The target was the transcriptional activator HlyU: MSFLKRLFGGGSSEAPAAKTTASDPVDYKGFSIQATPFQEGGQYQTCGVIRKEIGGETKEYRFIRADRFTSVDDATDITLRKAKQLVDEQGERLFQ

The starting binder was a nanobody (VHH): DVQLVESGGGLVQAGGSLRLSCAASGFISSSDLLYWGRQAPGKGREWVSGIFVSDGNTAYASSVKGRFTISRDNAKNTLYLQMNNLKPEDTALYYCAKVSITSTTLYTYWGQGTQVTVSS

Predicted complex (target, then binder):
Amino acid sequence: MSFLKRLFGGGSSEAPAAKTTASDPVDYKGFSIQATPFQEGGQYQTCGVIRKEIGGETKEYRFIRADRFTSVDDATDITLRKAKQLVDEQGERLFQ
Amino acid sequence: DVQLVESGGGLVQAGGSLRLSCAASGFISSSDLLYWGRQAPGKGREWVSGIFVSDGNTAYASSVKGRFTISRDNAKNTLYLQMNNLKPEDTALYYCAKVSITSTTLYTYWGQGTQVTVSS
Repeated sequence: MSFLKRLFGGGSSEAPAAKTTASDPVDYKGFSIQATPFQEGGQYQTCGVIRKEIGGETKEYRFIRADRFTSVDDATDITLRKAKQLVDEQGERLFQ
Repeated sequence: DVQLVESGGGLVQAGGSLRLSCAASGFISSSDLLYWGRQAPGKGREWVSGIFVSDGNTAYASSVKGRFTISRDNAKNTLYLQMNNLKPEDTALYYCAKVSITSTTLYTYWGQGTQVTVSS
């Protein structure tokens, strides 16, 4: 089946068109950070989540970056690095 | 059980505007990412813009930033792409997509697409 058929005719069904493994969560300065790159157009989009439990609630900040890579490992590494930068720059202000 | 149906494509002159819609059915989680992609003739697929369900954070490809605006209507499960100042290089099949994110796995679902043609 052609790629365009999956995109046009079959890609909207209950079965997913693509699957990507998220990174393991990494603890960083009391935050849990995780890379969630997804495949688009033969490349992986830089995408991630930063979590922290505050006041008995799990707060989340999700982000996408413009950076794209042909390797999922590279996308993962850069995503985690950007997440650490966000934590360093803003800390809990990410959840405001 | 996710279905994505795009509409609003068409032929438009350079400098014009179009608004694309994507009707989503099935379960949409707060952890989901919704996005628009496009595929121009003779090129691979390109990510255009995305929005997170949880907090409404948005992002744009550099080629469309300042001209395109992504938005959603939570009540109708509808994703929009407002495209202004269209250029011939924006000609492509535009599709909406959903990334469902679990603790370990991402699942991507794509719609069939709607054609946008920008004439000079």

Residues are numbered sequentially along each chain, not by an antibody scheme. The site lay mostly on the target's strands. Binder residues Leu33, Tyr35, Trp47 and Val99 gathered around target Phe38, while binder Tyr35, Tyr95 and Trp110 hydrogen-bonded to target Glu40. The nanobody's second binding loop, CDR2, covered target Arg62 to Ile64. Its third, CDR3, ran alongside target Ala17 to Ala22, joined to that stretch by backbone hydrogen bonds. Every structure here, and every gain, loss or tie, was computed rather than measured.

Round 1 tried L33I, and following this swap the nanobody was predicted to bind more weakly. Leu33, in CDR1, had rested against target Phe38 and Ile64, whereas isoleucine only grazed Phe38 and Cys47, and several CDR2 contacts fell away. Branching closer to the backbone probably suited this space less well. The starting design remained the current lead.

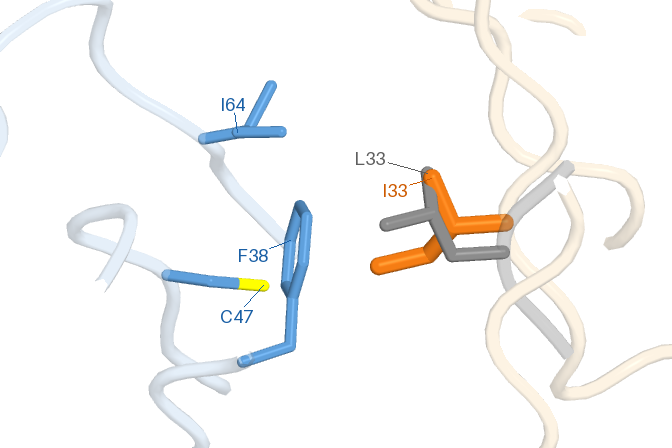
The L33I swap beside target Phe38, Cys47 and Ile64, with the old side chain gray, the new one orange and the target's residues blue. Dashes in these pictures mark polar contacts in a single prediction; the text follows the consensus of the predictions, so the two can differ.

Round 2 set S103Y and Y107E together against the current lead, and the prediction came out better. Tyr103 kept serine's backbone hydrogen bond to target Gln34 and laid its ring against target Pro25 and Arg51. Glu107 gave up contact with target Pro16 but formed a salt bridge with target Lys19. Either swap could have supplied the gain, and both were carried forward.

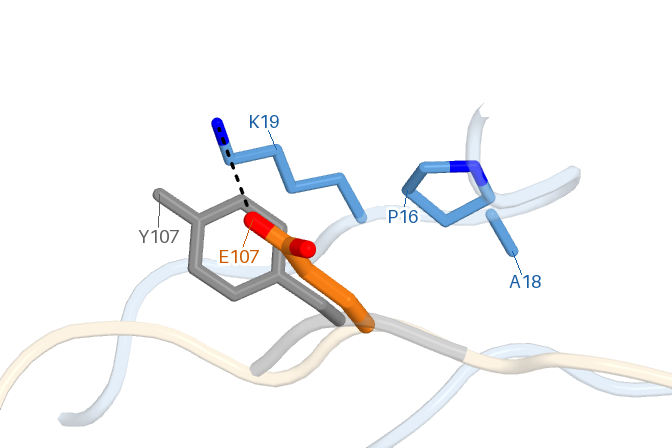
The Y107E swap beside target Pro16, Ala18 and Lys19.

For L106V, in round 3, the takeaway was that predicted binding improved. Valine kept leucine's backbone bond to target Thr20 and its contacts with target Ala22, Thr36 and Phe38, while binder Ile101 settled against Thr36. The shorter side chain may have let CDR3 sit more snugly. Val106 joined the current lead.

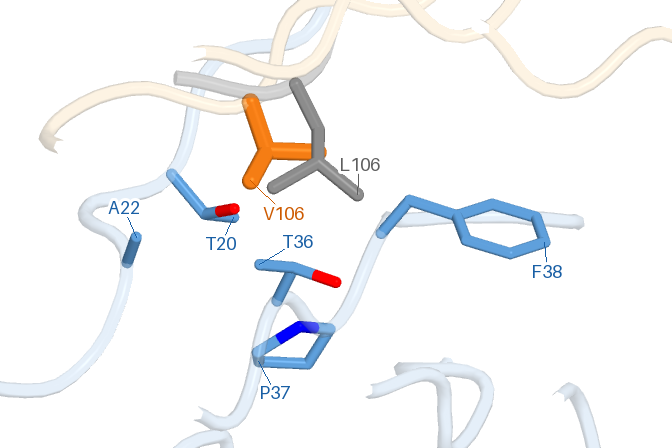
The L106V swap among target Thr20, Ala22, Thr36 and Phe38.

Following T105R in round 4, the nanobody was expected to bind about as strongly as before. Threonine had only brushed target Lys19, Thr20 and Ala22, and arginine found no firmer partner. The salt bridge from binder Glu107 to target Lys19 disappeared without evident cost. Thr105 stayed.

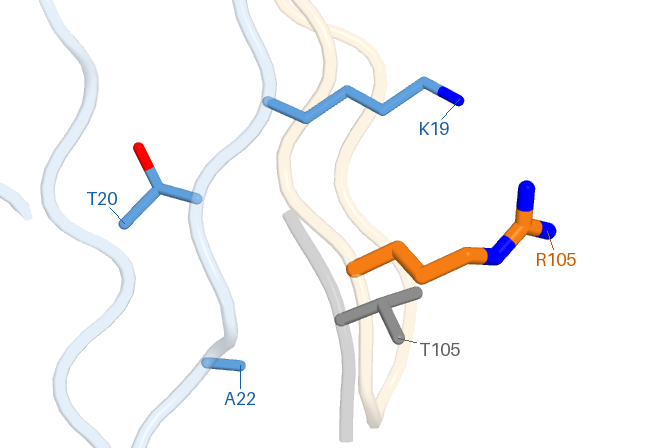
The T105R swap near target Lys19, Thr20 and Ala22.

Round 5 compared Y35F with the current lead, and the two were roughly equivalent in modelled binding. Removing the hydroxyl removed a hydrogen bond to target Glu40, but the ring still lay against target Phe38 and Glu40. This suggested that the hydroxyl added little, perhaps because Glu40 had other partners. Tyr35 was retained.

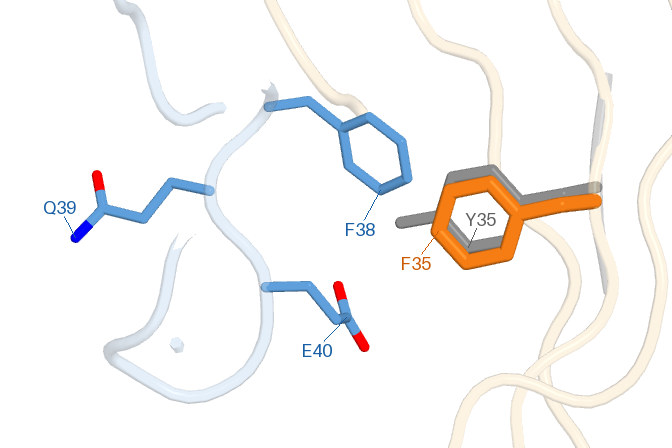
The Y35F swap beside target Phe38, Gln39 and Glu40.

The verdict on N57Q, in round 6, was that predicted binding held steady. Glutamine preserved asparagine's hydrogen bond to the backbone of target Arg62, and it also touched and hydrogen-bonded to target Tyr61. Added contacts need not pay off, and here the cost of ordering a longer side chain may have cancelled them. Asn57 stayed.

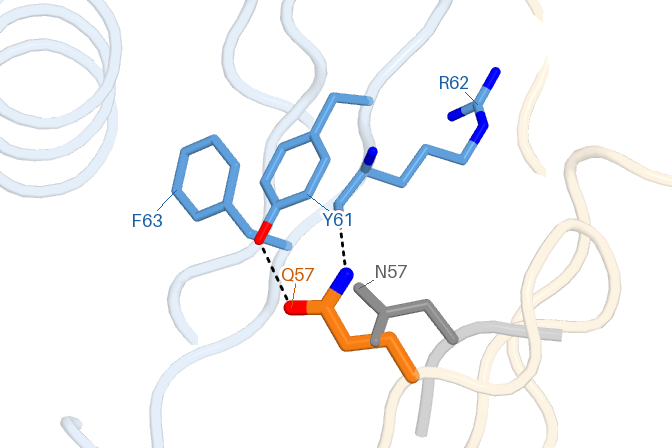
The N57Q swap beside target Tyr61, Arg62 and Phe63.

After F52W in round 7, computed binding was about as strong as before. Tryptophan still met target Cys47, Arg62 and Phe63 but no longer Ile64, and binder Asn57 lost its bond to the Arg62 backbone. A new backbone bond between binder Trp110 and target Pro16 may have compensated. The current lead kept Phe52.

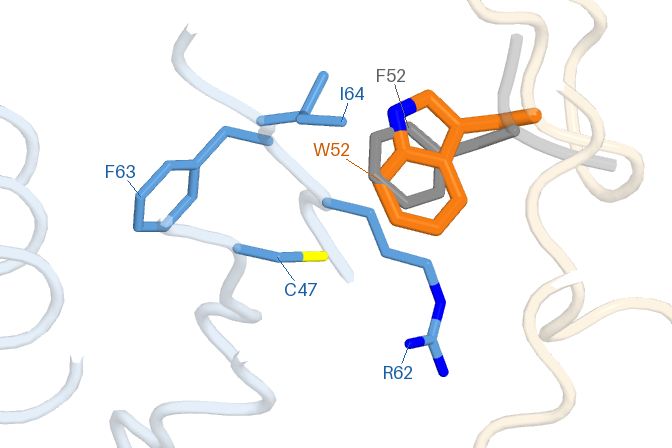
The F52W swap among target Cys47, Arg62, Phe63 and Ile64.

Round 8 weighed T58S against the current lead, and the prediction was far better. Threonine had made no consistent target contact, and serine merely skimmed target Ile64, so direct contact did not explain so large a gain. Elsewhere, however, binder Trp47 reached target Arg68, binder Asn57 hydrogen-bonded to target Tyr61, and binder Ala59 met target Arg65. Removing a methyl group may have let CDR2 and the adjoining framework seat differently. Ser58 was carried forward.

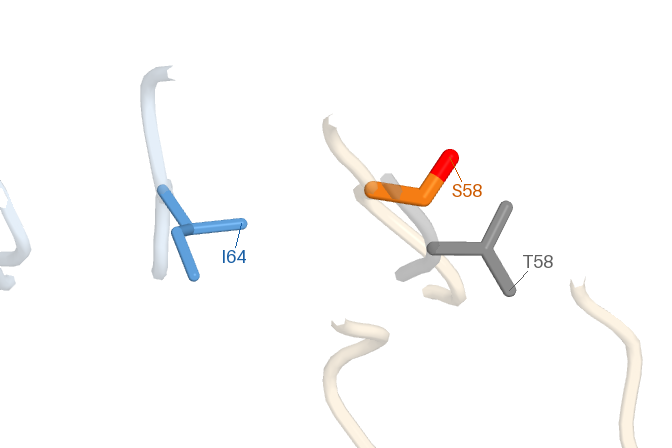
The T58S swap near target Ile64.

The upshot of D55N, in round 9, was improved binding in the prediction. Both aspartate and asparagine hydrogen-bonded to the backbone of target Arg62, so the contacts left the gain unexplained. One possibility is that a neutral amide was easier to withdraw from water than a charged carboxylate. Asn55 entered the current lead.

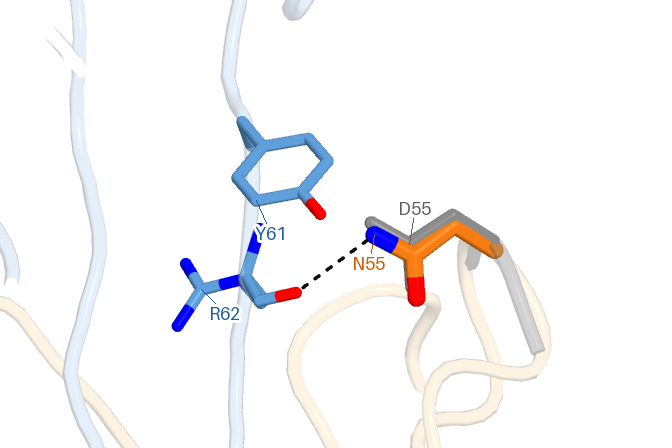
The D55N swap beside target Tyr61 and Arg62.

Following E107I in round 10, the nanobody was predicted to bind much as before. By this stage Glu107 lay against target Ala17, with no salt bridge to target Lys19, and isoleucine leaned on Lys19 instead. A tie between such different side chains suggested that the negative charge was dispensable. Glu107 stayed.

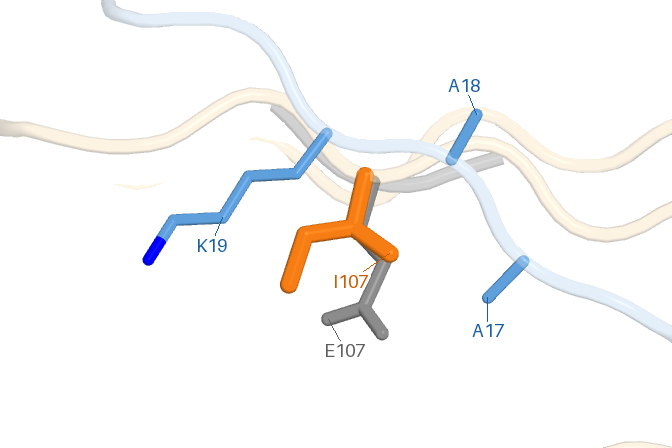
The E107I swap beside target Ala17, Ala18 and Lys19.

Round 11 put N57F against the current lead, and modelled binding was far worse. Asparagine had hydrogen-bonded to target Tyr61 and the backbone of target Arg62. Phenylalanine pressed against target Tyr61, Phe63 and Ile64 but could make neither bond, and binder Ala59 lost target Arg65. Since glutamine had been tolerated, the likely need here was a side chain able to hydrogen-bond to the target's strand. The swap was dropped.

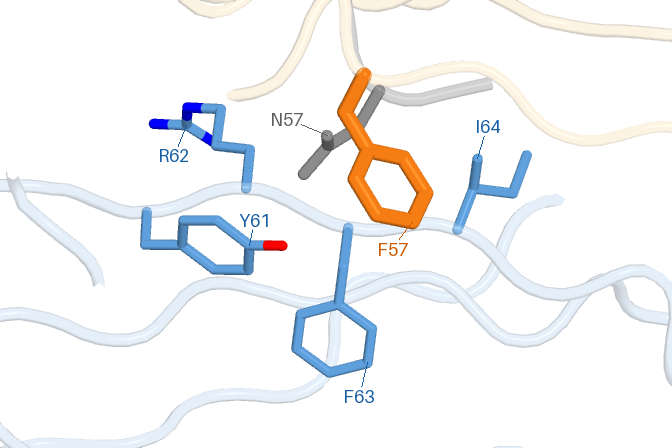
The N57F swap among target Tyr61, Arg62, Phe63 and Ile64.

For S30D, in round 12, the takeaway was little change in predicted binding. An acid near target Arg62 might have formed a salt bridge, but aspartate, like serine, hardly reached it. Some added CDR3 contacts with target Pro16 and Ala17 brought no clear benefit either. Ser30 remained.

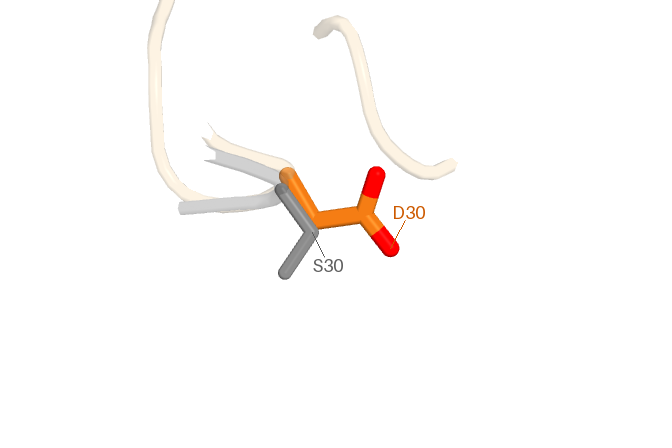
The S30D swap, with no target residue close enough to be drawn.

Following F52L and T102V, made together in round 13, the nanobody was expected to bind more weakly. Leucine held on to target Arg62, Phe63 and Ile64 but lost Cys47, which both aromatic side chains had reached. Val102 lost threonine's faint contact with target Ala22, and neighboring binder Tyr103 slipped off target Arg51. Either swap could have been responsible, and neither was kept.

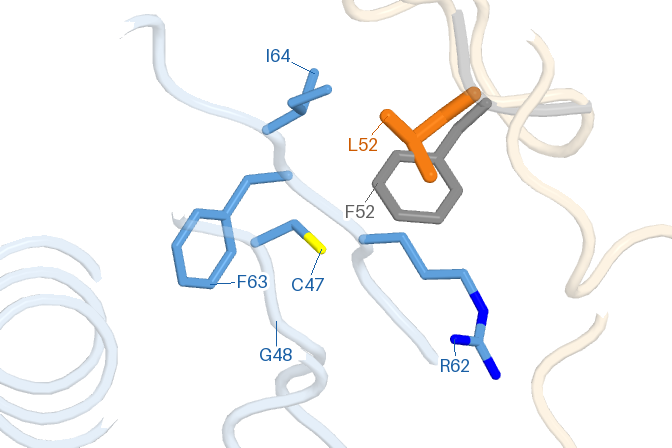
The F52L swap among target Cys47, Arg62, Phe63 and Ile64.

Round 14 compared V106F plus T108I with the current lead, and the prediction was far worse. The backbone bond from binder position 106 moved from target Thr20 to Ala18, formerly the partner of binder Thr108. Ile108 lay against target Glu40 instead, and binder Thr104 lost its backbone bond to target Ala22. CDR3 appeared to have slid out of register with the target strand, perhaps to accommodate the added bulk, though neither swap could be blamed alone. Both were discarded.

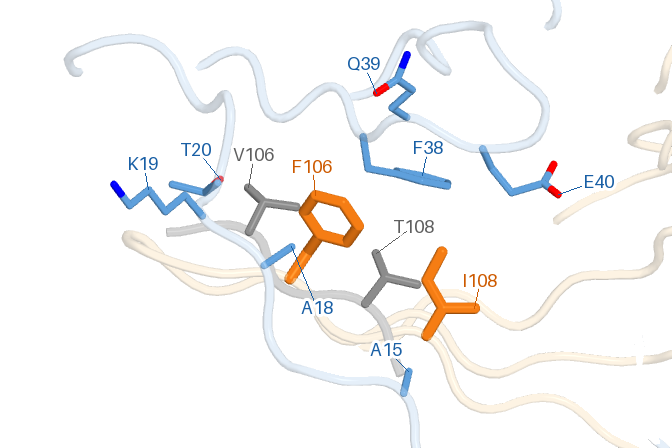
The V106F and T108I swaps near target Ala18, Thr20, Phe38 and Glu40.

The verdict on S31D with V106L, in round 15, was that computed binding held steady. Where serine had scarcely touched target Arg62, Asp31 formed a salt bridge with it, but also came near the like charge of target Glu60. Leu106 made the same contacts as valine. Because valine had outperformed leucine earlier, a gain at one position may have masked a loss at the other. The current lead was unchanged.

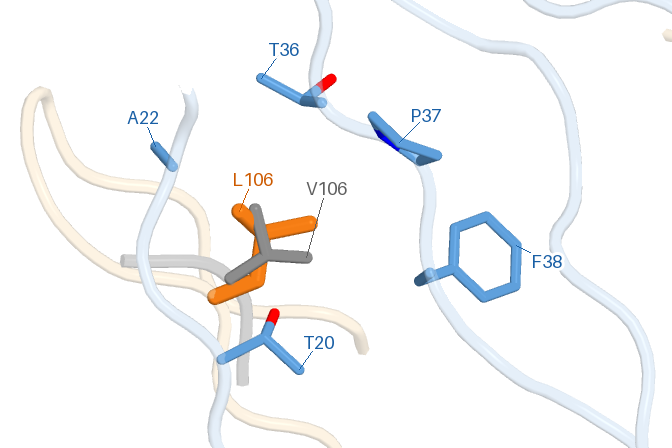
The V106L swap among target Thr20, Ala22, Thr36 and Phe38.

After Y103F in round 16, the nanobody was predicted to bind about as strongly as before. The backbone bond to target Gln34 survived, and the ring traded contact with target Arg51 for target Pro25. The hydroxyl therefore seemed unimportant, but with no gain on offer, Tyr103 stayed.

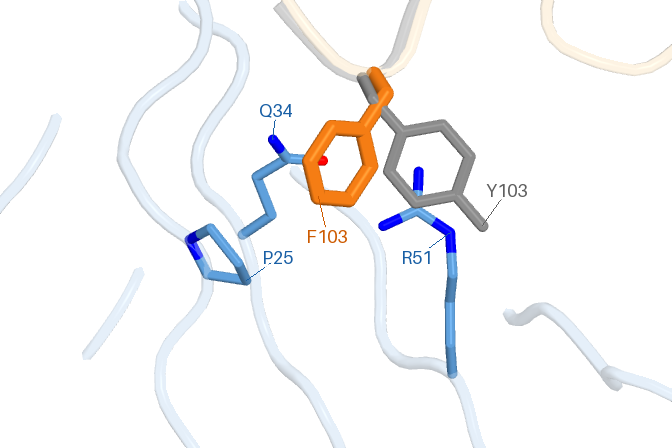
The Y103F swap beside target Pro25, Gln34 and Arg51.

Round 17 set N55V and Y103R against the current lead, and modelled binding came out worse. Valine could not replace asparagine's hydrogen bond to the backbone of target Arg62, and binder Asn57 shifted from target Tyr61 and Arg62 toward Phe63 and Ile64. Arg103 kept the backbone bond to target Gln34 but placed a positive charge beside target Arg51. Disturbed hydrogen bonding and repulsion were both plausible causes, and neither swap was adopted.

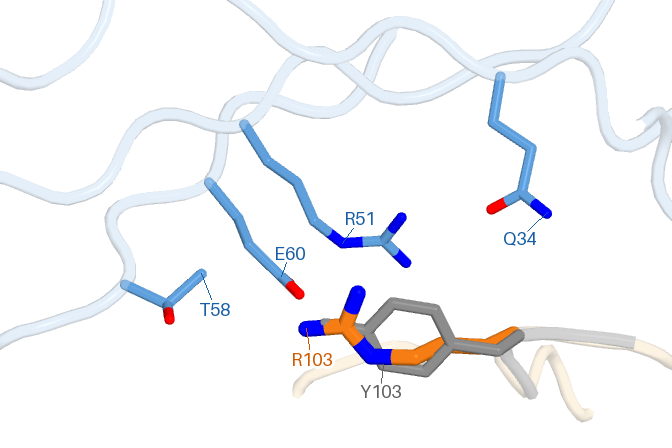
The Y103R swap near target Gln34, Arg51, Thr58 and Glu60.

The best design overall carried D55N, T58S, S103Y, L106V and Y107E. Its interface was modelled with confidence, and it was predicted to bind far better than the start: DVQLVESGGGLVQAGGSLRLSCAASGFISSSDLLYWGRQAPGKGREWVSGIFVSNGNSAYASSVKGRFTISRDNAKNTLYLQMNNLKPEDTALYYCAKVSITYTTVETYWGQGTQVTVSS

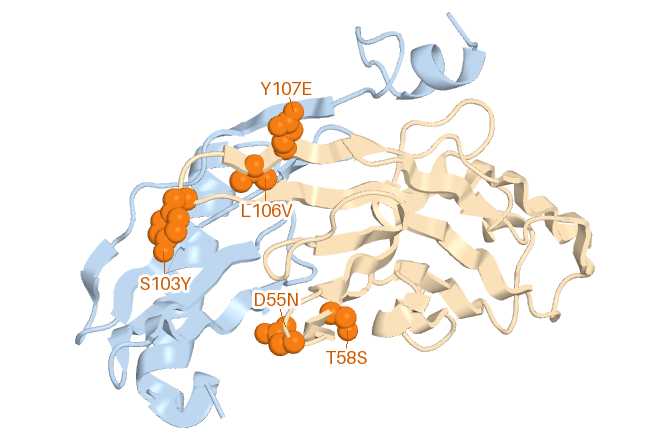
The whole final complex, with the target pale blue, the binder pale orange and the side chains that differ from the start as orange spheres.

Taken together, the predictions favored a binder that covered target Phe38 and Ile64 with hydrophobic side chains and offered hydrogen bonds to target Glu40. Binder Leu33, Tyr35, Trp47, Phe52 and Val99 supplied that cover, with Arg45, Tyr95 and Trp110 also engaging Glu40, although of these only positions 33, 35 and 52 were varied. Leucine was preferred to isoleucine at 33, tyrosine or phenylalanine served at 35, and phenylalanine or tryptophan at 52. Elsewhere in CDR2, the predictions favored neutral amides at 55 and 57, able to bond to the backbone of target Arg62, and strongly preferred serine to threonine at 58.

In CDR3, they favored keeping the backbones of binder residues 104, 106 and 108 paired with target Ala22, Thr20 and Ala18, with a compact valine at 106. Tyrosine and phenylalanine both suited position 103, while 105 and 107 tolerated the changes of charge that were tried. The clearest thing to avoid was a nonpolar ring in place of the amide at 57. Paired swaps also warned, less specifically, against extra bulk at 106 and 108, leucine at 52 with valine at 102, and losing the amide at 55 while bringing a positive charge close to target Arg51.